The target is an XRE family transcriptional regulator from Burkholderiaceae, possibly a single domain of it.

Target sequence: MERHNRCFGRVLRRLRRDMHLSQKDLAVHAGVDRTYISLLELGRRSPTLESIVALAAALKIPLSRLFAELEVEIARDVD

Starting nanobody, numbered sequentially along the chain: DVQLQASGGGSVQAGGSLRLSCVASQNISLFYIVGWYRQVPGSQRERVALILSARTFYAGSVEGRFTISRDNAKNSIYLQMNNLKPEDSAVYYCRAMNKNSYWGQGTQVTVSS

Folding the sequences together gives this model.
């Protein structure tokens, strides 16, 4: 769903910026292309499970925290 | 296609309780988001409570006093409202959502001091 991708992108951007990482920095840490990070943050790509795990590791947060942030963002977006 | 019928509103004194009910015309388990919203004339509809899958979210003004629940067997969404205050007076609308968003017609709650 476009809502979920949009919400994931906002969460990803917020977490990345909180760590003072560029999109390139995050891409290097997660082992993906910077363009992929850009598409994710714009909500134009649905993340794979593998990407979610790699991004959480690169952001040094547990998967449970990433999904808790996503739930909050979705709840905010439905209004 | 999906119809929501809200009921249970009424007049109560401050400190009182009411239980709102919302019955869906289809199996409510198909909606991963259900909620209650309220509106005072001249204002925008505001979220009161939401269930997202298994997690609940409440407006700060009602947390601790209101409880949202759902009963899939009865195709119903509930809002238990305790310790009601005059500022809780509004028309309350239930909402159910999957790809689309569906709204009930509303039920009036009036709390007098």
């Amino acid at each position: 769903m476009e809502r979920h991708n949009r919400c994931f992108g906002r969460v990803l951007r917020r977490l990345r910026r909180d760590m003072h990482l560029s999109q390139k920095d995050l891409a290097v840490h997660a082992g993906v292309d910077r363009t992929y990070i850009s598409l994710l943050e714009l909500g134009r790509r649905s993340p794979t499970l593998e990407s979610i795990v790699a991004l959480a590791a690169a952001l040094k947060i547990p998967l449970s925290r990433l999904f808790a942030e996503l739930e909050v963002e979705i709840a905010r977006d439905v209004d | 296609d999906v119809q929501l019928q809200a009921s249970g509103g009424g007049s109560v004194q401050a400190g009182g309780s009411l239980r709102l009910s919302c019955v869906a015309s289809q199996n409510i388990s198909l909606f991963y988001i259900v909620g209650w919203y309220r509106q005072v004339p001249g204002s925008q509809r505001e979220r009161v409570a939401l269930i997202l899958s298994a997690r609940t979210f409440y407006a700060g003004s009602v947390e601790g006093r209101f409880t949202i629940s759902r009963d899939n067997a009865k195709n119903s969404i509930y809002l238990q409202m305790n310790n009601l205050k005059p500022e809780d007076s509004a028309v309350y609308y239930c909402r159910a959502m999957n790809k689309n968003s569906y709204w009930g017609q509303g039920t009036q709650v009036t709390v007098s001091s």

All structures and outcomes here are computed predictions, and none has been tested by experiment.

The first variant combines I33→T in CDR1, L52→K in CDR2 and K99→I in CDR3. By the model, it is much less likely to bind. The binder's L52 rests against target E71 and I74, I33 grazes target I74 and V78, and K99 lies against target M1. Polar side chains may suit the hydrophobic I74 and V78 poorly, but no reliable complex emerges to show this. The starting nanobody remains the working design.

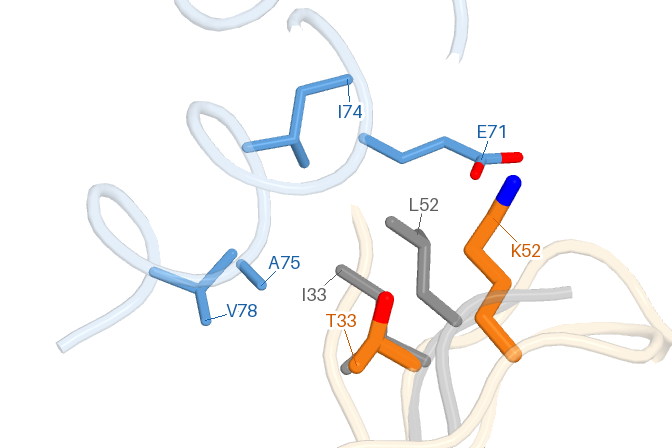
L52→K and I33→T, overlaid on the starting pose near target E71, I74, A75 and V78, with old side chains gray, new ones orange and target residues blue. Each close-up shows one of several predicted models, with close polar atoms joined by dashes; the text goes by what most predictions agree on, which may be fewer bonds.

Next come F57→W in CDR2 and R95→D in CDR3. Predicted binding becomes far less likely, with no dependable pose. R95 forms a salt bridge with target D79 and a hydrogen bond to the backbone of target V78, so aspartate probably turns attraction into repulsion. Tryptophan may also crowd target V72 and A75, where F57 sits.

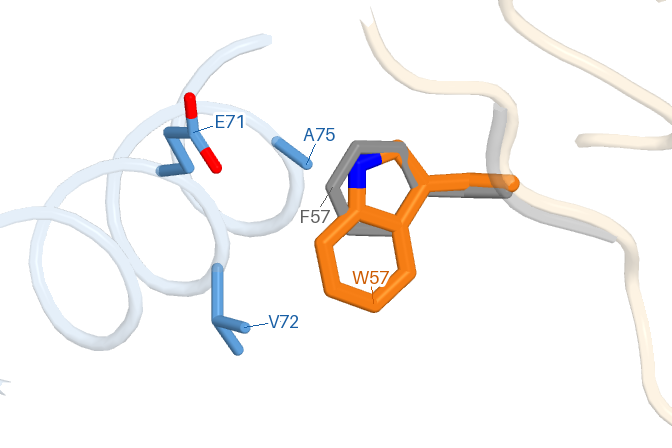
F57→W, overlaid on the starting pose beside target E71, V72 and A75.

With Y32→F in CDR1, L52→I and R55→D in CDR2, the model finds binding much less likely and cannot place the nanobody with confidence. Phenylalanine lacks the hydroxyl that lets Y32 hydrogen-bond to target H4. Aspartate puts a negative charge where R55 pairs with target E71. Either could matter, as could isoleucine's different branching.

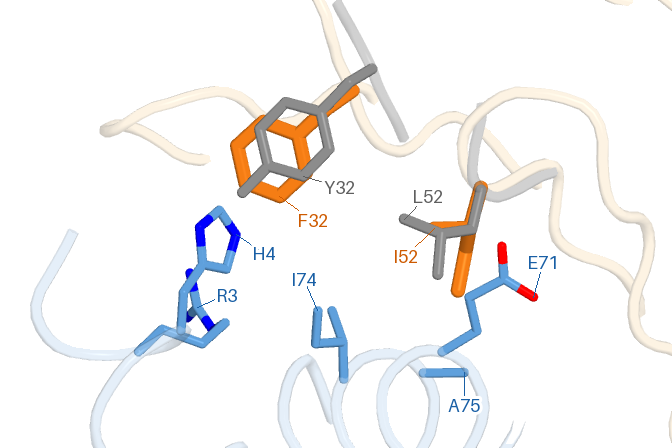
L52→I and Y32→F, overlaid on the starting pose with target R3, H4, E71, I74 and A75.

Another variant carries L52→R, R95→F and, also in CDR3, M97→E. Its modelled chance of binding falls sharply, and its position is unresolved. Charges replace the hydrophobic side chains that meet target I74 and V78, while phenylalanine cannot form a salt bridge with target D79.

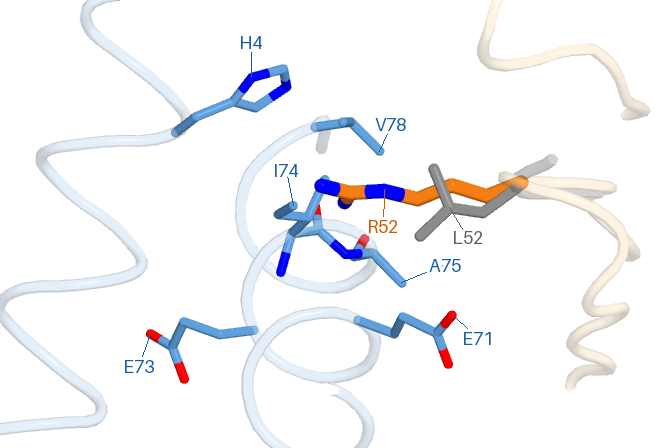
L52→R, overlaid on the starting pose near target E71, I74, A75 and V78.

Y32→L, F57→W and R95→K together make binding far less likely in the model. Lysine keeps the positive charge facing target D79, though with less reach and fewer hydrogen-bond donors than arginine. Leucine cannot bond to target H4, and tryptophan again adds bulk. Without a trustworthy pose, these effects cannot be separated.

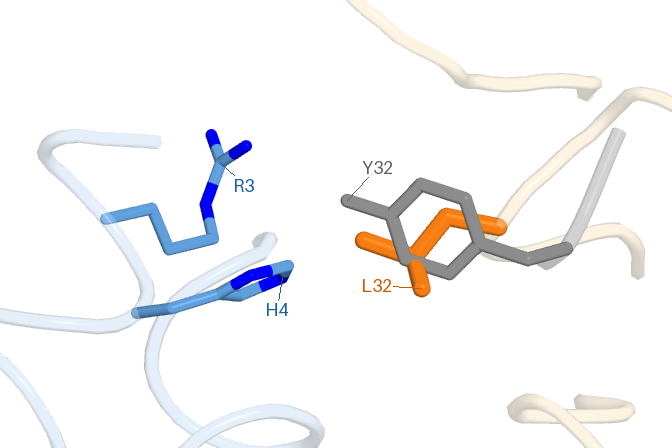
Y32→L, overlaid on the starting pose beside target R3 and H4.

The next substitutions are R55→S, M97→Q and K99→F. This variant is predicted to be much less likely to bind, and no convincing complex forms. Serine gives up the salt bridge to target E71, glutamine brings a polar amide to target V78, and phenylalanine changes the contact with target M1. No single cause stands out.

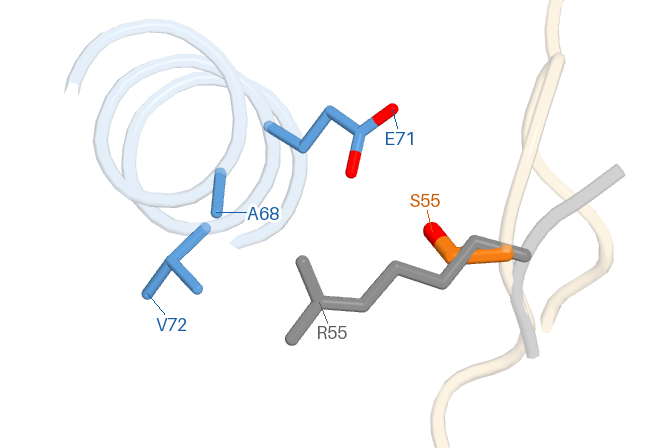
R55→S, overlaid on the starting pose with target A68, E71 and V72.

For Y32→F, R55→N and M97→L, the computed likelihood of binding drops steeply, again without a settled pose. Leucine keeps position 97 hydrophobic, but the other substitutions remove the means of bonding to target H4 and pairing charges with target E71. The starting sequence is still the working design.

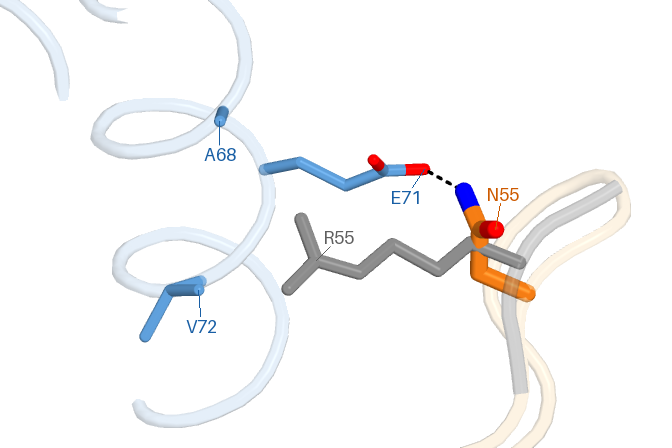
R55→N with target A68, E71 and V72.

Pairing S53→Y in CDR2 with M97→I gives a variant that is more likely to bind, by the model. S53 has no lasting contact, whereas the longer tyrosine reaches target H4 and hydrogen-bonds to it as Y32 loses its own bond there. I97 takes methionine's place against target V78. The gain could come from either substitution, and both enter the working design.

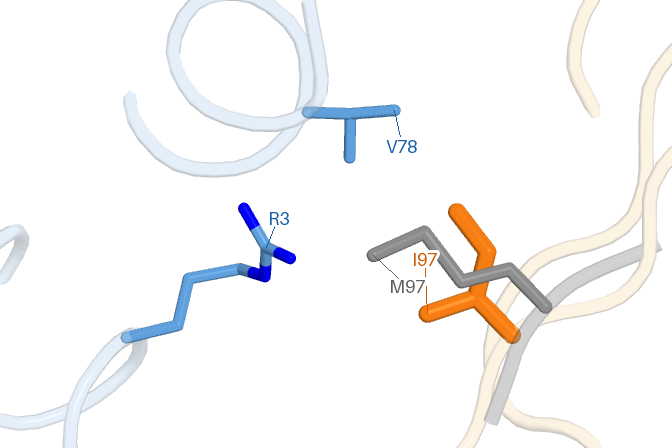
M97→I beside target R3 and V78.

L50→V, L52→D and R55→W all fall in CDR2. The model rates binding far less likely and offers no reliable arrangement. Valine shortens the side chain covering target A75 and V78, and aspartate would face the like-charged target E71. Tryptophan forfeits R55's salt bridge to E71 and probably its bond to the backbone of target A68. None is kept.

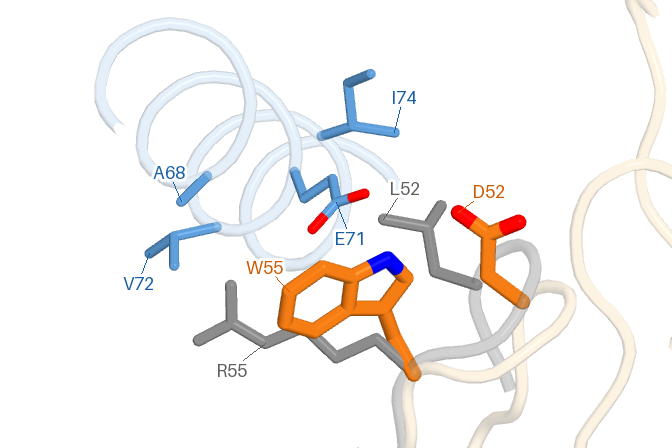
L52→D and R55→W, overlaid on the working design's pose near target A68, E71, V72 and I74.

The following variant joins L52→V and R55→S with S101→D in CDR3. Binding is predicted to be more likely. V52 keeps the contacts with target E71 and I74 and adds A75. S55 replaces the salt bridge with hydrogen bonds to E71 from both backbone and side chain, while position 101 makes no steady contact before or after.

Elsewhere, the binder's I33, Y37 and Y53 gain packing against target I74, D79 and E71 respectively, although R95 loses its bond to the V78 backbone. Smaller side chains may let CDR2 sit closer to the helix. R55→S also appeared in an earlier, unfavorable variant, so its effect seems to depend on its companions. This becomes the working design.

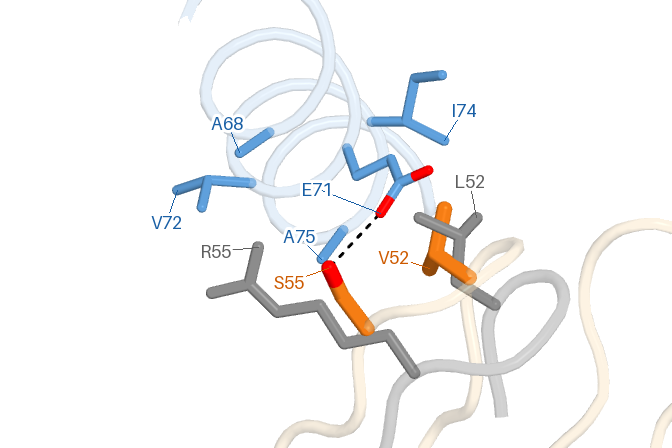
L52→V and R55→S with target A68, E71, V72, I74 and A75.

I28→L in CDR1 is then combined with the reversions V52→L and S55→R. By the model, the variant is less likely to bind. Position 28 has no steady contact either way. R55 recovers its bonds to target E71 and A68, and R95 its bond to V78, but the packing just gained by I33, Y37 and Y53 disappears, with Y53 meeting target I74 instead. This supports the smaller pair, and V52 and S55 stay.

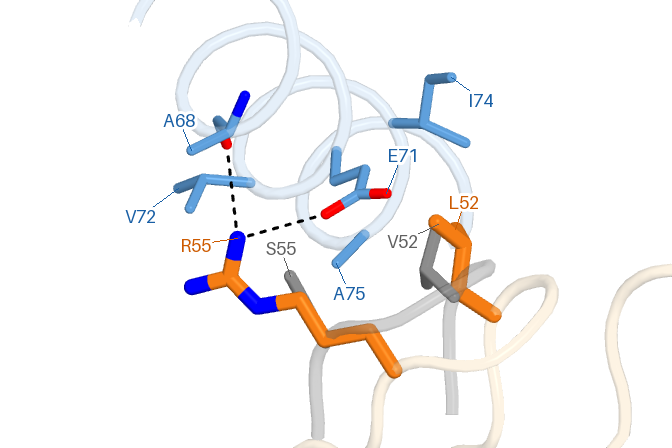
V52→L and S55→R with target A68, E71, V72, I74 and A75.

Introducing I33→V, Y53→D and S55→R leaves a much lower predicted chance of binding and no credible pose. Y53 hydrogen-bonds to target H4 and lies against H4 and E71. Aspartate removes that ring and brings a negative charge near E71, a plausible cause, though the other substitutions may contribute.

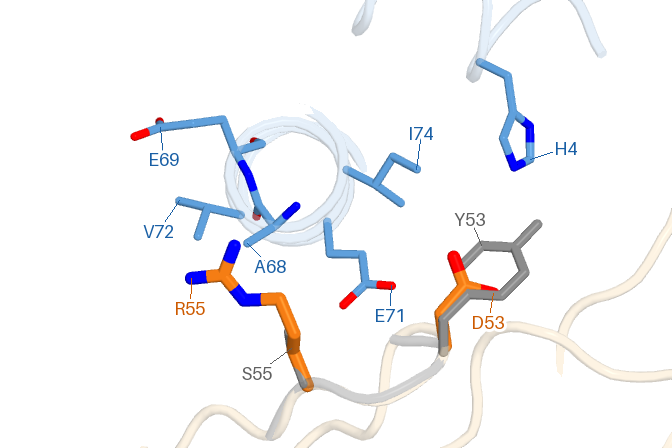
S55→R and Y53→D, overlaid on the working design's pose near target H4, A68, E71 and I74.

Y53→V, R95→F and I97→M yield a variant the model considers far less likely to bind and cannot position reliably. I97 only brushes target R3 and V78. The likelier costs are losing the hydrogen bond to target H4 and the salt bridge to target D79.

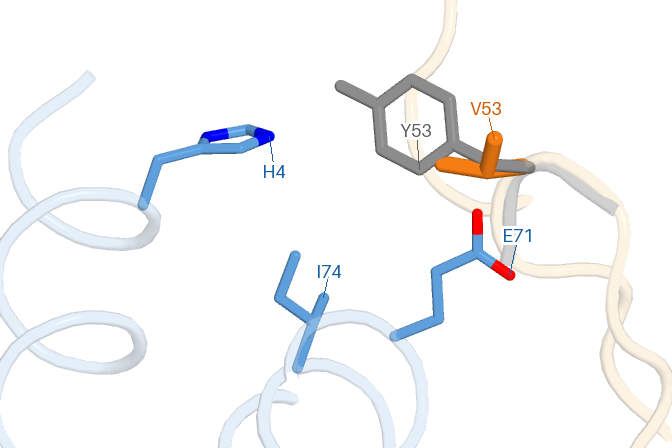
Y53→V, overlaid on the working design's pose with target H4, E71 and I74.

With I33→A, S55→K and F57→M, modelled binding is much less likely. A33 no longer reaches target I74 or V78. K55 merely skims target V72 and does not bond to E71, while M57 keeps target A75 but loses V72. In the framework, Y37 lets go of target D79 and R47 loses its bond to the A75 backbone. Y32 gains a bond to target R3, and R95 regains V78 but comes close to R3's like charge. The interface appears to shift and loosen, and the working design stands.

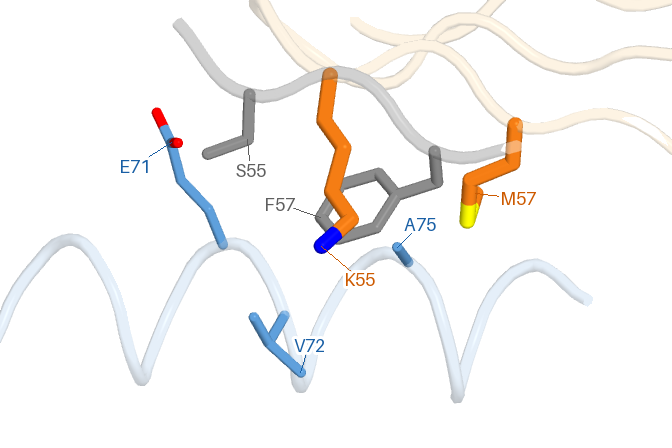
F57→M and S55→K beside target E71, V72 and A75.

A further variant has L50→Q, S55→H and R95→F. The model makes it far less likely to bind, with no well-defined complex. Glutamine puts a polar group on target A75, histidine may be too large for serine's spot beside target E71, and the charge partner of target D79 at position 95 is again removed.

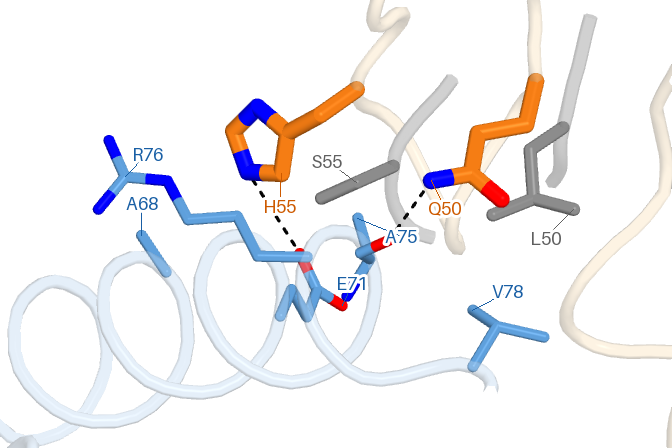
S55→H and L50→Q with target A68, E71, A75, R76 and V78.

I28→L and I33→V are now combined with N100→G in CDR3. The predicted likelihood of binding rises. V33 keeps target V78 but gives up I74, and Y32 gains a hydrogen bond to target R3. Positions 28 and 100 make no steady contact before or after, so the contacts only partly explain the gain. All three substitutions are carried forward.

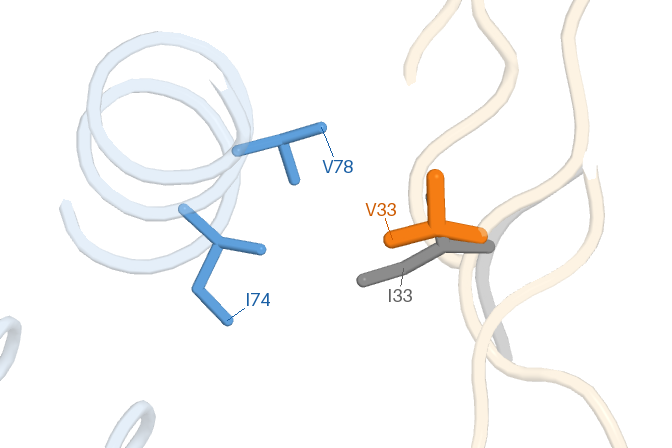
I33→V beside target I74 and V78.

This working design is the best overall, carrying I28→L, I33→V, L52→V, S53→Y, R55→S, M97→I, N100→G and S101→D. By the model it is much more likely to bind than the starting nanobody, although its interface is predicted with only moderate confidence.

Final sequence: DVQLQASGGGSVQAGGSLRLSCVASQNLSLFYVVGWYRQVPGSQRERVALIVYASTFYAGSVEGRFTISRDNAKNSIYLQMNNLKPEDSAVYYCRAINKGDYWGQGTQVTVSS

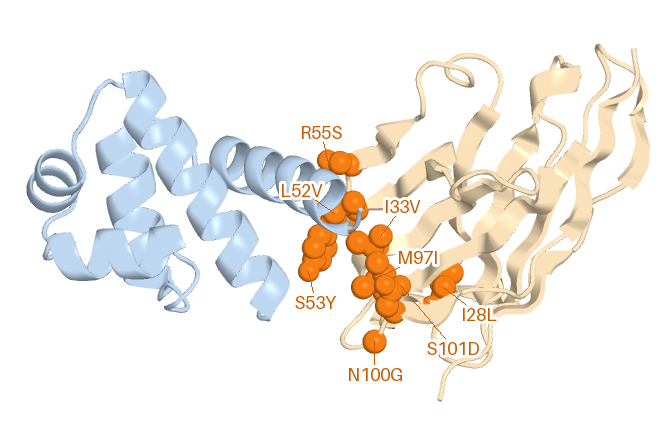
The whole final complex, with the target pale blue, the binder pale orange and side chains that differ from the start shown as orange spheres.

Against this target, the predictions favor hydrophobic cover for the helical residues V72, I74, A75 and V78, supplied by the binder's V33, L50, V52, F57 and I97. Target E71 is best met by a small hydrogen-bonding serine at 55 alongside a compact valine at 52. Tyrosines at 32 and 53 provide ring packing and hydrogen bonds to target R3 and H4. Target D79 calls for arginines at 47 and 95, with a hydrogen bond from Y37.

The predictions disfavor replacing R95, removing those tyrosines, putting acidic side chains near target E71 or D79, and placing polar or charged groups on the hydrophobic patch. Large side chains at 55 and tryptophan at 57 also fare poorly. Because every variant changes several positions, these preferences are inferences from combinations.